# Editing a nanobody against Legionella glutathione peroxidase

The target is glutathione peroxidase from Legionella: MNTKYHSIYEVPVEKMDGSQIDLKPYQNQVMLIVNVASRCGFTPQYAELEALQHDYKEKGFSVLGFPCNQFFHQEPGNHDEIKAFAESCYRVTFPLFAKIDVKGSNQAPLYEYLVKNVKKRPLKFVPWNFTKFLVDTQGNVLKQYLPMASFKKIRQEIESLLPHS

The starting nanobody, numbered sequentially along its chain, is: QVQLQESGGGLVQPGGSLRLSCTASESILRLFFIGWYRQISGKERELVARIYTAADYTDYSDSVKGRFTITRDNTKNTVYLQMNSLKRGDTAVYYCNAMDPGYPRAREIWGQGTQVTVSS

This is the structural model for those sequences.
């Protein structure tokens, strides 16, 4: 498998309703791309992710959440159940996309692109739920964060990429 | 609740070798990572070596690279730290450490520690 895409904005993603889009709507925004799960010890990070969304959405930022069941089956629900949980328990307003694979033979094109193109990473793969990728306003995949990475540091790096942070 | 039990510490001369073991009370495949920290007297705990279990990837602190090797035996729920070319500066309490990513909240888990003393 090789990347067929010249930029992250060409990469197809699937919405929870089954419709397919690309990431062109997120051009000129900072993105934090996160694989998520509802039954993980890191699931409380939904609150921190929503805080980032709330604080920075008006300044050109979005969290993009991708449910994934590959890490110890911690996301077994269907799309309605996943969405209901995120909204009711954590008041999530950032986009949640269709459930995908982030590793293995059925790895989603977005995650193949992220892993291949990330400039700074502690690992060469997605090691667990709530791994994060930071993408600048020009679509460069700058950094990977492990699940336990400091949200204070993530926030500082987001602010450094925004024009009025 | 996953529990960790270390063994294998002791007294060894400089240049010598020692192997530490850490046995988990449950499958280590359920853990995000498992490995070793150490606490040198008067200092904070520092990472020695760690295995990220899903990826089978190992990470070492710079101070032990080339001298220490972490391995695992999944059927025994055990990780090992082979320590070669030991120096007096390696004298510390060695702690097995893991991250249990289980619902509802990820928990960092520590063993009781085992003393390694490098002295002539």
């Amino acid at each position: 498998m090789n990347t067929k895409y010249h930029s992250i904005y060409e990469v197809p993603v699937e919405k929870m309703d089954g419709s397919q889009i690309d990431l062109k709507p997120y051009q000129n925004q900072v993105m934090l791309i996160v694989n998520v799960a509802s039954r993980c010890g890191f699931t409380p990070q939904y609150a921190e992710l929503e805080a980032l969304q709330h604080d920075y959405k008006e300044k050109g930022f979005s969290v993009l959440g991708f449910p994934c069941n590959q890490f110890f089956h911690q996301e077994p629900g269907n799309h309605d159940e996943i969405k209901a949980f995120a909204e009711s328990c954590y008041r999530v307003t950032f986009p949640l996309f269709a459930k995908i694979d982030v590793k293995g033979s059925n790895q989603a094109p977005l995650y193949e692109y992220l892993v291949k193109n990330v400039k700074k990473r502690p690992l060469k793969f997605v090691p667990w739920n709530f791994t994060k990728f930071l993408v600048d306003t020009q679509g460069n995949v700058l950094k990977q964060y492990l699940p336990m990475a400091s949200f204070k540091k993530i926030r500082q790096e987001i602010e450094s990429l925004l024009p009025h942070s | 609740q996953v529990q960790l039990q270390e063994s294998g510490g002791g007294l060894v001369q400089p240049g010598g070798s020692l192997r530490l073991s850490c046995t988990a009370s449950e499958s280590i495949l359920r853990l995000f990572f498992i490995g070793w920290y150490r606490q040198i007297s008067g200092k904070e705990r520092e990472l020695v070596a760690r295995i990220y279990t899903a990826a089978d990837y190992t990470d070492y602190s710079d101070s032990v690279k080339g001298r220490f090797t972490i391995t695992r035996d999944n059927t025994k729920n055990t990780v090992y730290l082979q320590m070669n070319s030991l120096k007096r500066g390696d004298t510390a309490v060695y702690y097995c450490n893991a991250m249990d990513p289980g619902y509802p909240r990820a928990r960092e888990i520590w063993g009781q520690g085992t003393q390694v003393t490098v002295s002539s």

All structures and binding effects described here are computed predictions, not measurements.

## CDR1 and the central CDR3 glycine

Trial 1 changes the binder's F to A at position 32 and G to S at position 102, and the pair ranks worse than the starting design. In CDR1, F32 lies against target F42, P127, W128, P147 and M148, while G102 in CDR3 only grazes target G41 and Q74. The variant cannot be placed reliably on the target. Alanine may leave the hydrophobic patch uncovered, but either edit could be responsible.

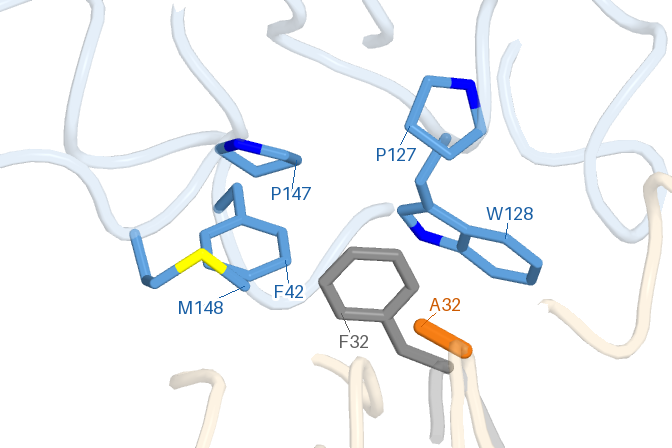
F to A at position 32 beside target F42, P127, W128, P147 and M148, with the old side chain gray, the new one orange and target residues blue. Each close-up shows one of several predicted models, with close polar atoms joined by dashes; the text goes by what most predictions agree on, which may be fewer bonds.

Trial 2 combines R to Y at position 30 with F to L at position 32 and is predicted to be neutral, so the start remains the running best. Tyrosine meets target F72 as arginine does. Leucine keeps most of the phenylalanine's partners but gives up target M148, which binder M99 picks up, and binder A54 loses target W128. A ring at position 32 thus seems dispensable.

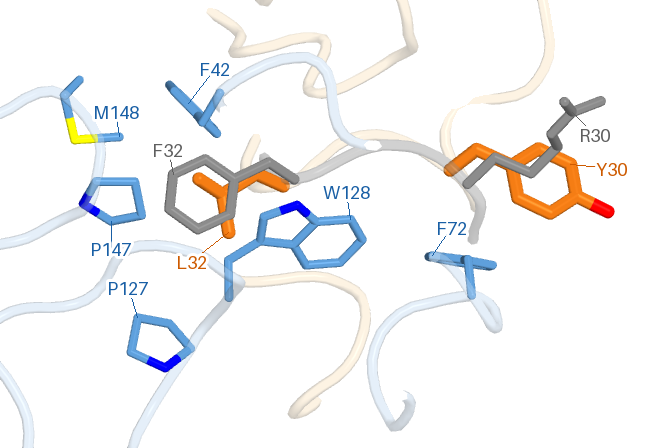
F to L at position 32 and R to Y at position 30, with target F42, F72, P127, W128, P147 and M148.

In trial 3, R to F at position 30 ranks about the same as the running best. Both side chains rest on target F72, which suggests that this contact does not need a positive charge.

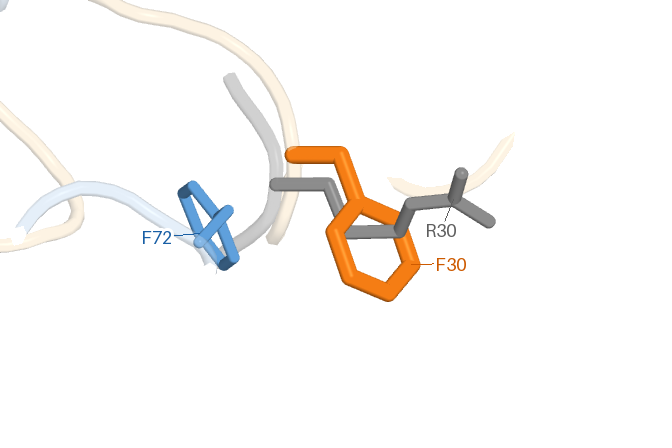
R to F at position 30, next to target F72.

Trial 4, G to R at position 102, is predicted to be deleterious. Glycine sits just within reach of target G41 and Q74, and the arginine variant has no dependable modelled placement. The loop may need glycine's small size or its unusual backbone freedom.

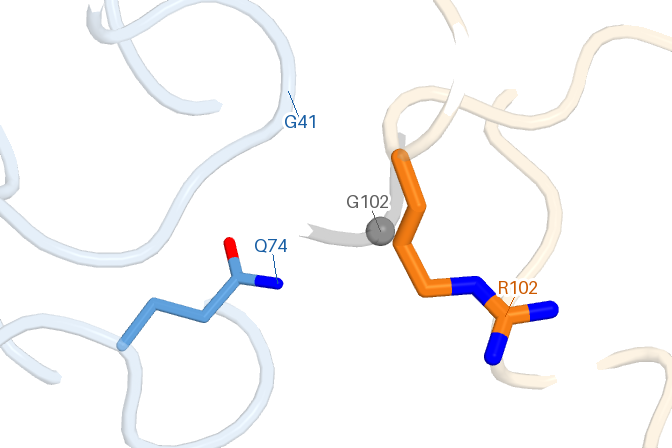
G to R at position 102, near target G41 and Q74.

Trial 5 makes the edit of R to Y at position 30 alone, and the ranking is essentially unchanged. Contact with target F72 persists, with no evident reward for bringing two aromatic rings together.

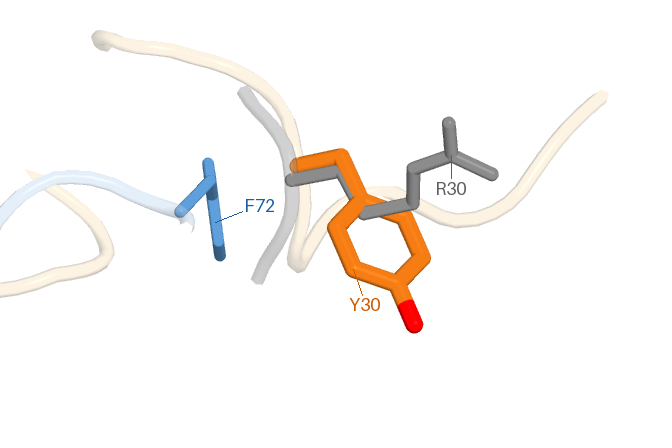
R to Y at position 30, beside target F72.

Trial 6, R to M at position 30, is predicted to be neutral. Methionine's flexible chain also touches target F72, perhaps standing in for the nonpolar stem of arginine. The running best keeps R30.

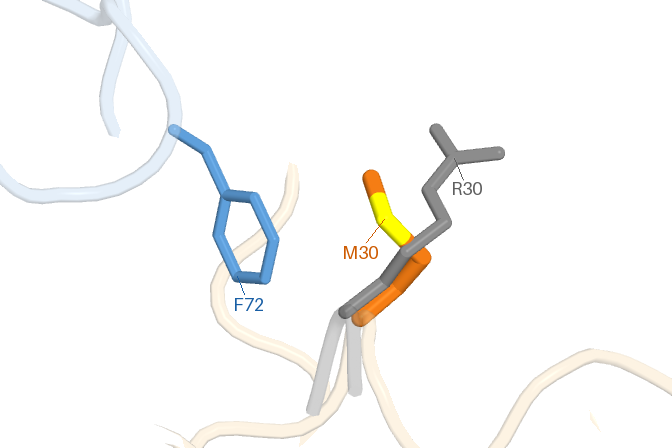
R to M at position 30, with target F72.

## CDR2 and the CDR3 loop

Trial 7 pairs Y to W at position 52 with A to P at position 106 and ranks far worse. In CDR2, Y52 contacts target L123 and L146. In CDR3, A106 nestles against target G41 and F42 and shares a backbone hydrogen bond with that glycine. No trustworthy complex emerges for the variant. Proline lacks an amide hydrogen and could disrupt the backbone pairing, while tryptophan could crowd its neighbours, but the effects cannot be separated.

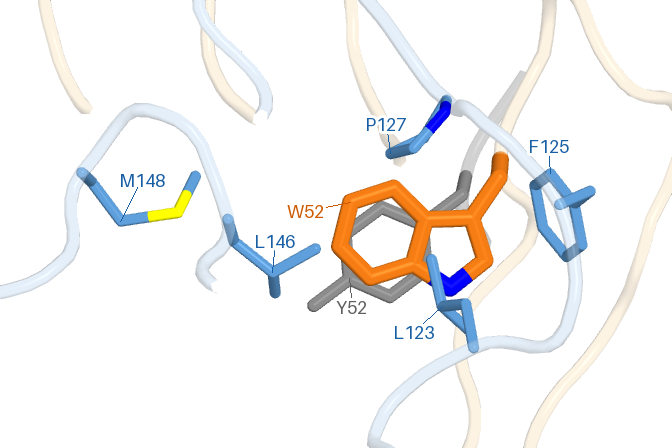
Y to W at position 52, among target L123, F125, P127, L146 and M148.

With G to Y at position 102 and Y to P at position 103, the design in trial 8 is predicted to bind more weakly. The original Y103 lies along target R39 and C40, and the new contacts are uncertain. Replacing glycine and introducing proline both restrict the backbone, so either might distort CDR3.

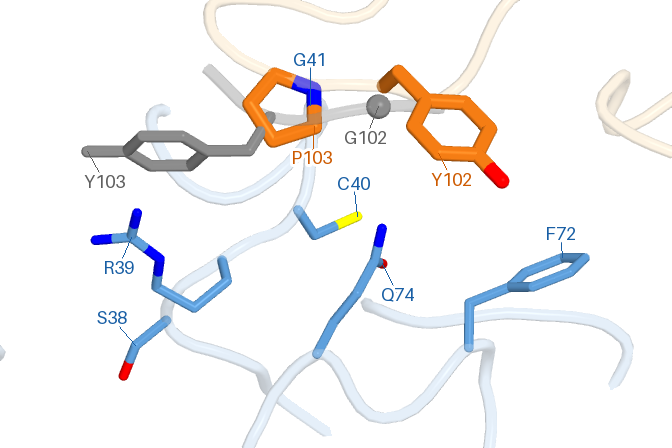
G to Y at position 102 and Y to P at position 103, with target S38, R39, C40, G41, F72 and Q74.

Trial 9 changes Y to D at position 103 and is predicted to be strongly deleterious. The variant's position on the target is unresolved. A short, charged aspartate probably cannot replace the broad surface that tyrosine offers target R39 and C40, even though the arginine carries the opposite charge.

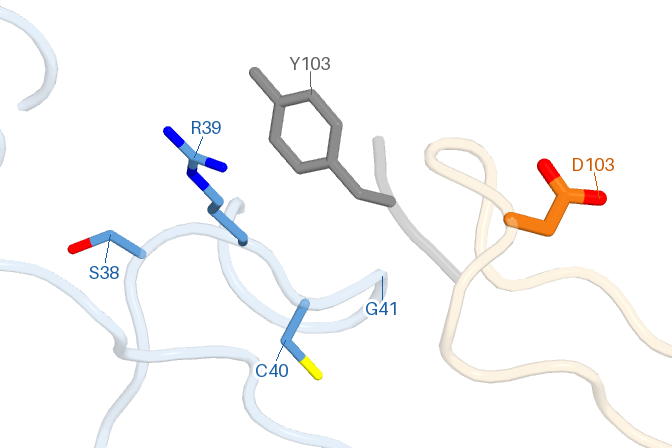
Y to D at position 103, with the variant laid onto the earlier design's pose beside target S38, R39, C40 and G41.

In trial 10, P to Y at position 101 ranks far worse. Proline fits against target F42 and W128, while its backbone forms hydrogen bonds with target G41 and Q74. The tyrosine variant yields no reliable arrangement, plausibly because its large ring cannot fit where the two backbones approach so closely.

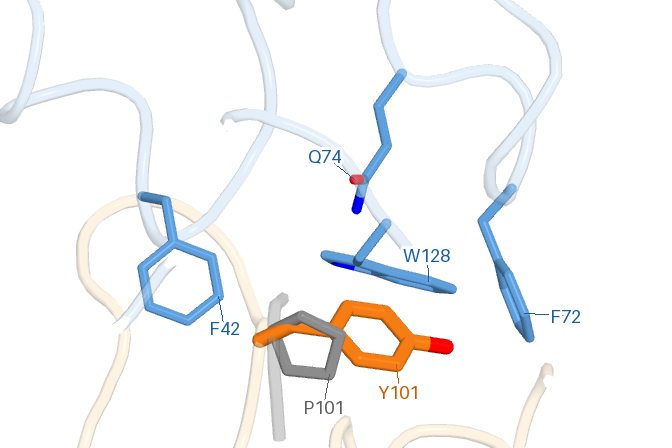
P to Y at position 101, near target F42, F72, Q74 and W128.

Trial 11 brings P to G at position 104 and A to I at position 106, and it ranks worse, leaving the start as the running best. P104 only brushes target C40, G41 and P44, whereas A106 sits directly against target G41 and F42. The new contacts cannot be established. Glycine might loosen the loop, or branched isoleucine might push it away from the target.

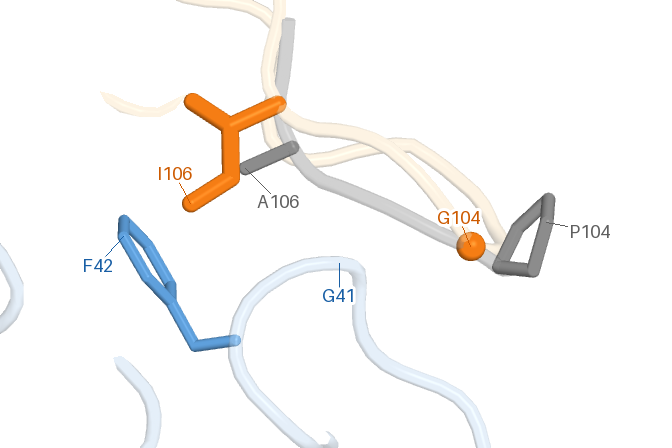
P to G at position 104 and A to I at position 106, with target G41 and F42.

## Around target W128 and F42

Trial 12, L to F at position 31, is predicted to be beneficial, and the variant becomes the running best. Both leucine and phenylalanine make only glancing contact with target W128, so the contacts do not explain the gain. An effect on the shape of CDR1 is one possibility.

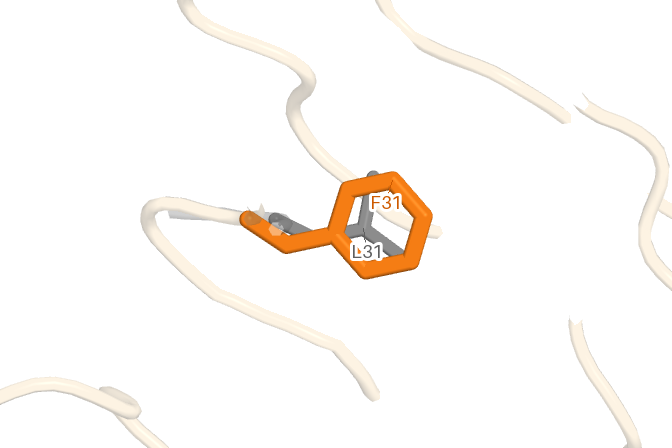
L to F at position 31, with no target residue close enough to be drawn.

Trial 13 adds A to E at position 55 and P to T at position 101, and the design is predicted to bind far more tightly. Both edits join F31 in the running best. In CDR2, glutamate retains alanine's contact with target F125 and forms a salt bridge with target K103.

Threonine preserves proline's contacts with target F42 and W128 and its backbone hydrogen bonds to target G41 and Q74. It also adds hydrogen bonds to target Q74 and W128. A compact side chain with a hydroxyl seems well suited to this snug, partly polar site, although this trial cannot divide the credit between the edits.

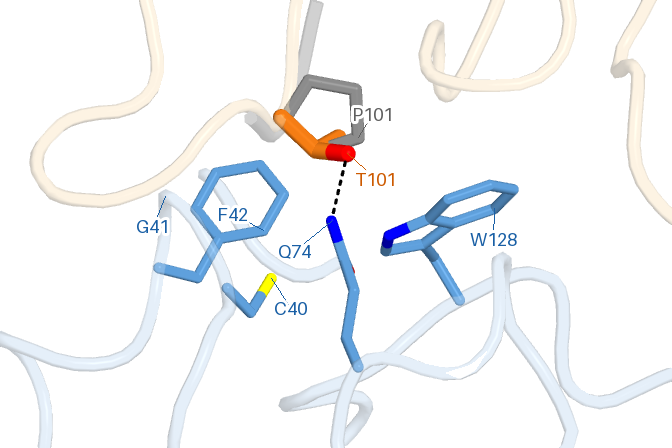
P to T at position 101, among target C40, G41, F42, Q74 and W128.

In trial 14, M to W at position 99 is predicted to be neutral and is not carried forward. Methionine touches target F42, and tryptophan reaches target M148 as well. Covering more of the target does not automatically improve a design.

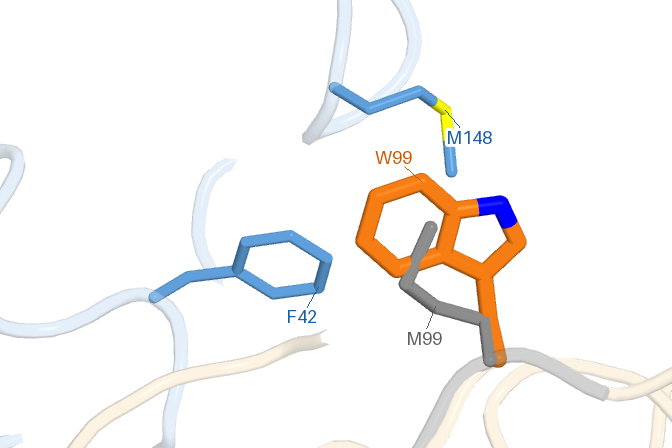
M to W at position 99, beside target F42 and M148.

Trial 15, F to V at position 32, ranks better and gives a new running best. Before the edit, phenylalanine lies against target P127, W128, P147 and M148. Valine instead engages target F42 and W128, and the salt bridge between binder E55 and target K103 disappears, so that bridge appears not to be essential.

A compact hydrophobic residue may let the binder settle more comfortably against these aromatic rings. That fits the tolerance of leucine and the possibility that alanine is too small, though both were tried alongside other edits.

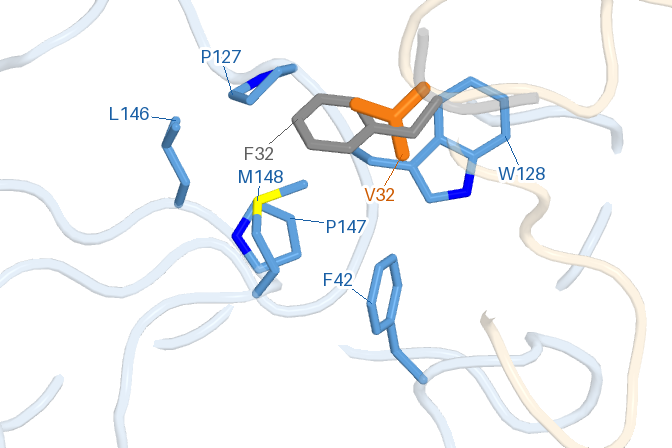
F to V at position 32, with target F42, P127, W128, L146, P147 and M148.

## Beside target F72 and Q74

Trial 16 applies R to Y at position 30 to the updated running best, and the variant is predicted to bind more weakly. Either residue contacts target F72, which leaves the loss unexplained. The same edit is neutral in the starting design, so a result obtained in one sequence need not hold after other positions change.

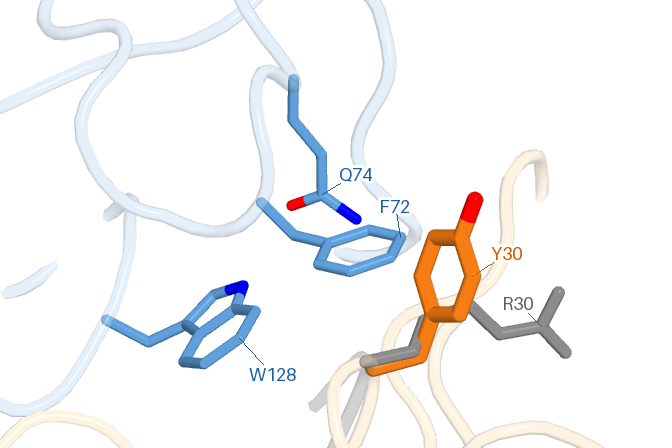
R to Y at position 30, near target F72, Q74 and W128.

Trial 17 changes F to L at position 31 and T to P at position 101, restoring both starting residues, and ranks worse. Position 31 still only skims target W128. Proline maintains the backbone hydrogen bonds but lacks threonine's additional bond to target Q74. Elsewhere, binder A54 gains contact with target P127, and binder L29 loses target F72. The missing hydroxyl may contribute, but so may the loss of F31, which is beneficial alone in the earlier prediction. F31 and T101 stay.

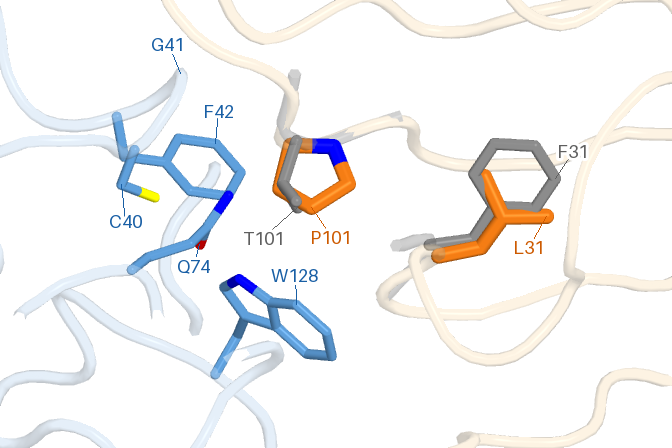
F to L at position 31 and T to P at position 101, with target C40, G41, F42, Q74 and W128.

## The whole interface

The best design overall comes from trial 15 and carries L to F at position 31, F to V at position 32, A to E at position 55 and P to T at position 101. It ranks far better than the start, and its interface is predicted with confidence.

Its sequence is: QVQLQESGGGLVQPGGSLRLSCTASESILRFVFIGWYRQISGKERELVARIYTAEDYTDYSDSVKGRFTITRDNTKNTVYLQMNSLKRGDTAVYYCNAMDTGYPRAREIWGQGTQVTVSS

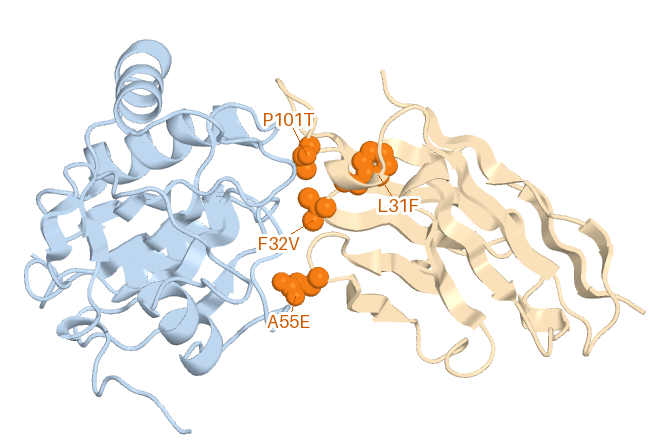
The final complex, with the target pale blue, the binder pale orange and the side chains that differ from the start as orange spheres.

The predictions favor a CDR3 whose backbone pairs with target G41 at binder positions 101 and 106. The preferred combination has compact threonine at 101, meeting target F42, W128 and Q74, along with glycine at 102, tyrosine at 103 against target R39 and C40, and small alanine at 106. Methionine suffices at 99, beside target F42 and M148.

In CDR1, they favor phenylalanine at 31 and a modest hydrophobic side chain, valine, at 32, while binder S27, L29 and R30 gather around target F72. In CDR2, the best model places Y52 and Y57 against target L123 and F125, A54 against target F71, and E55 against target F125, though no trial isolates these positions.

The predictions argue most clearly against a bulky ring at 101 and aspartate at 103, followed by arginine at 102 and, in the improved design, tyrosine at 30. Proline at 103 or 106, isoleucine at 106, glycine at 104, serine or tyrosine at 102, tryptophan at 52 and alanine at 32 also warrant caution, but the evidence against them comes only from paired edits.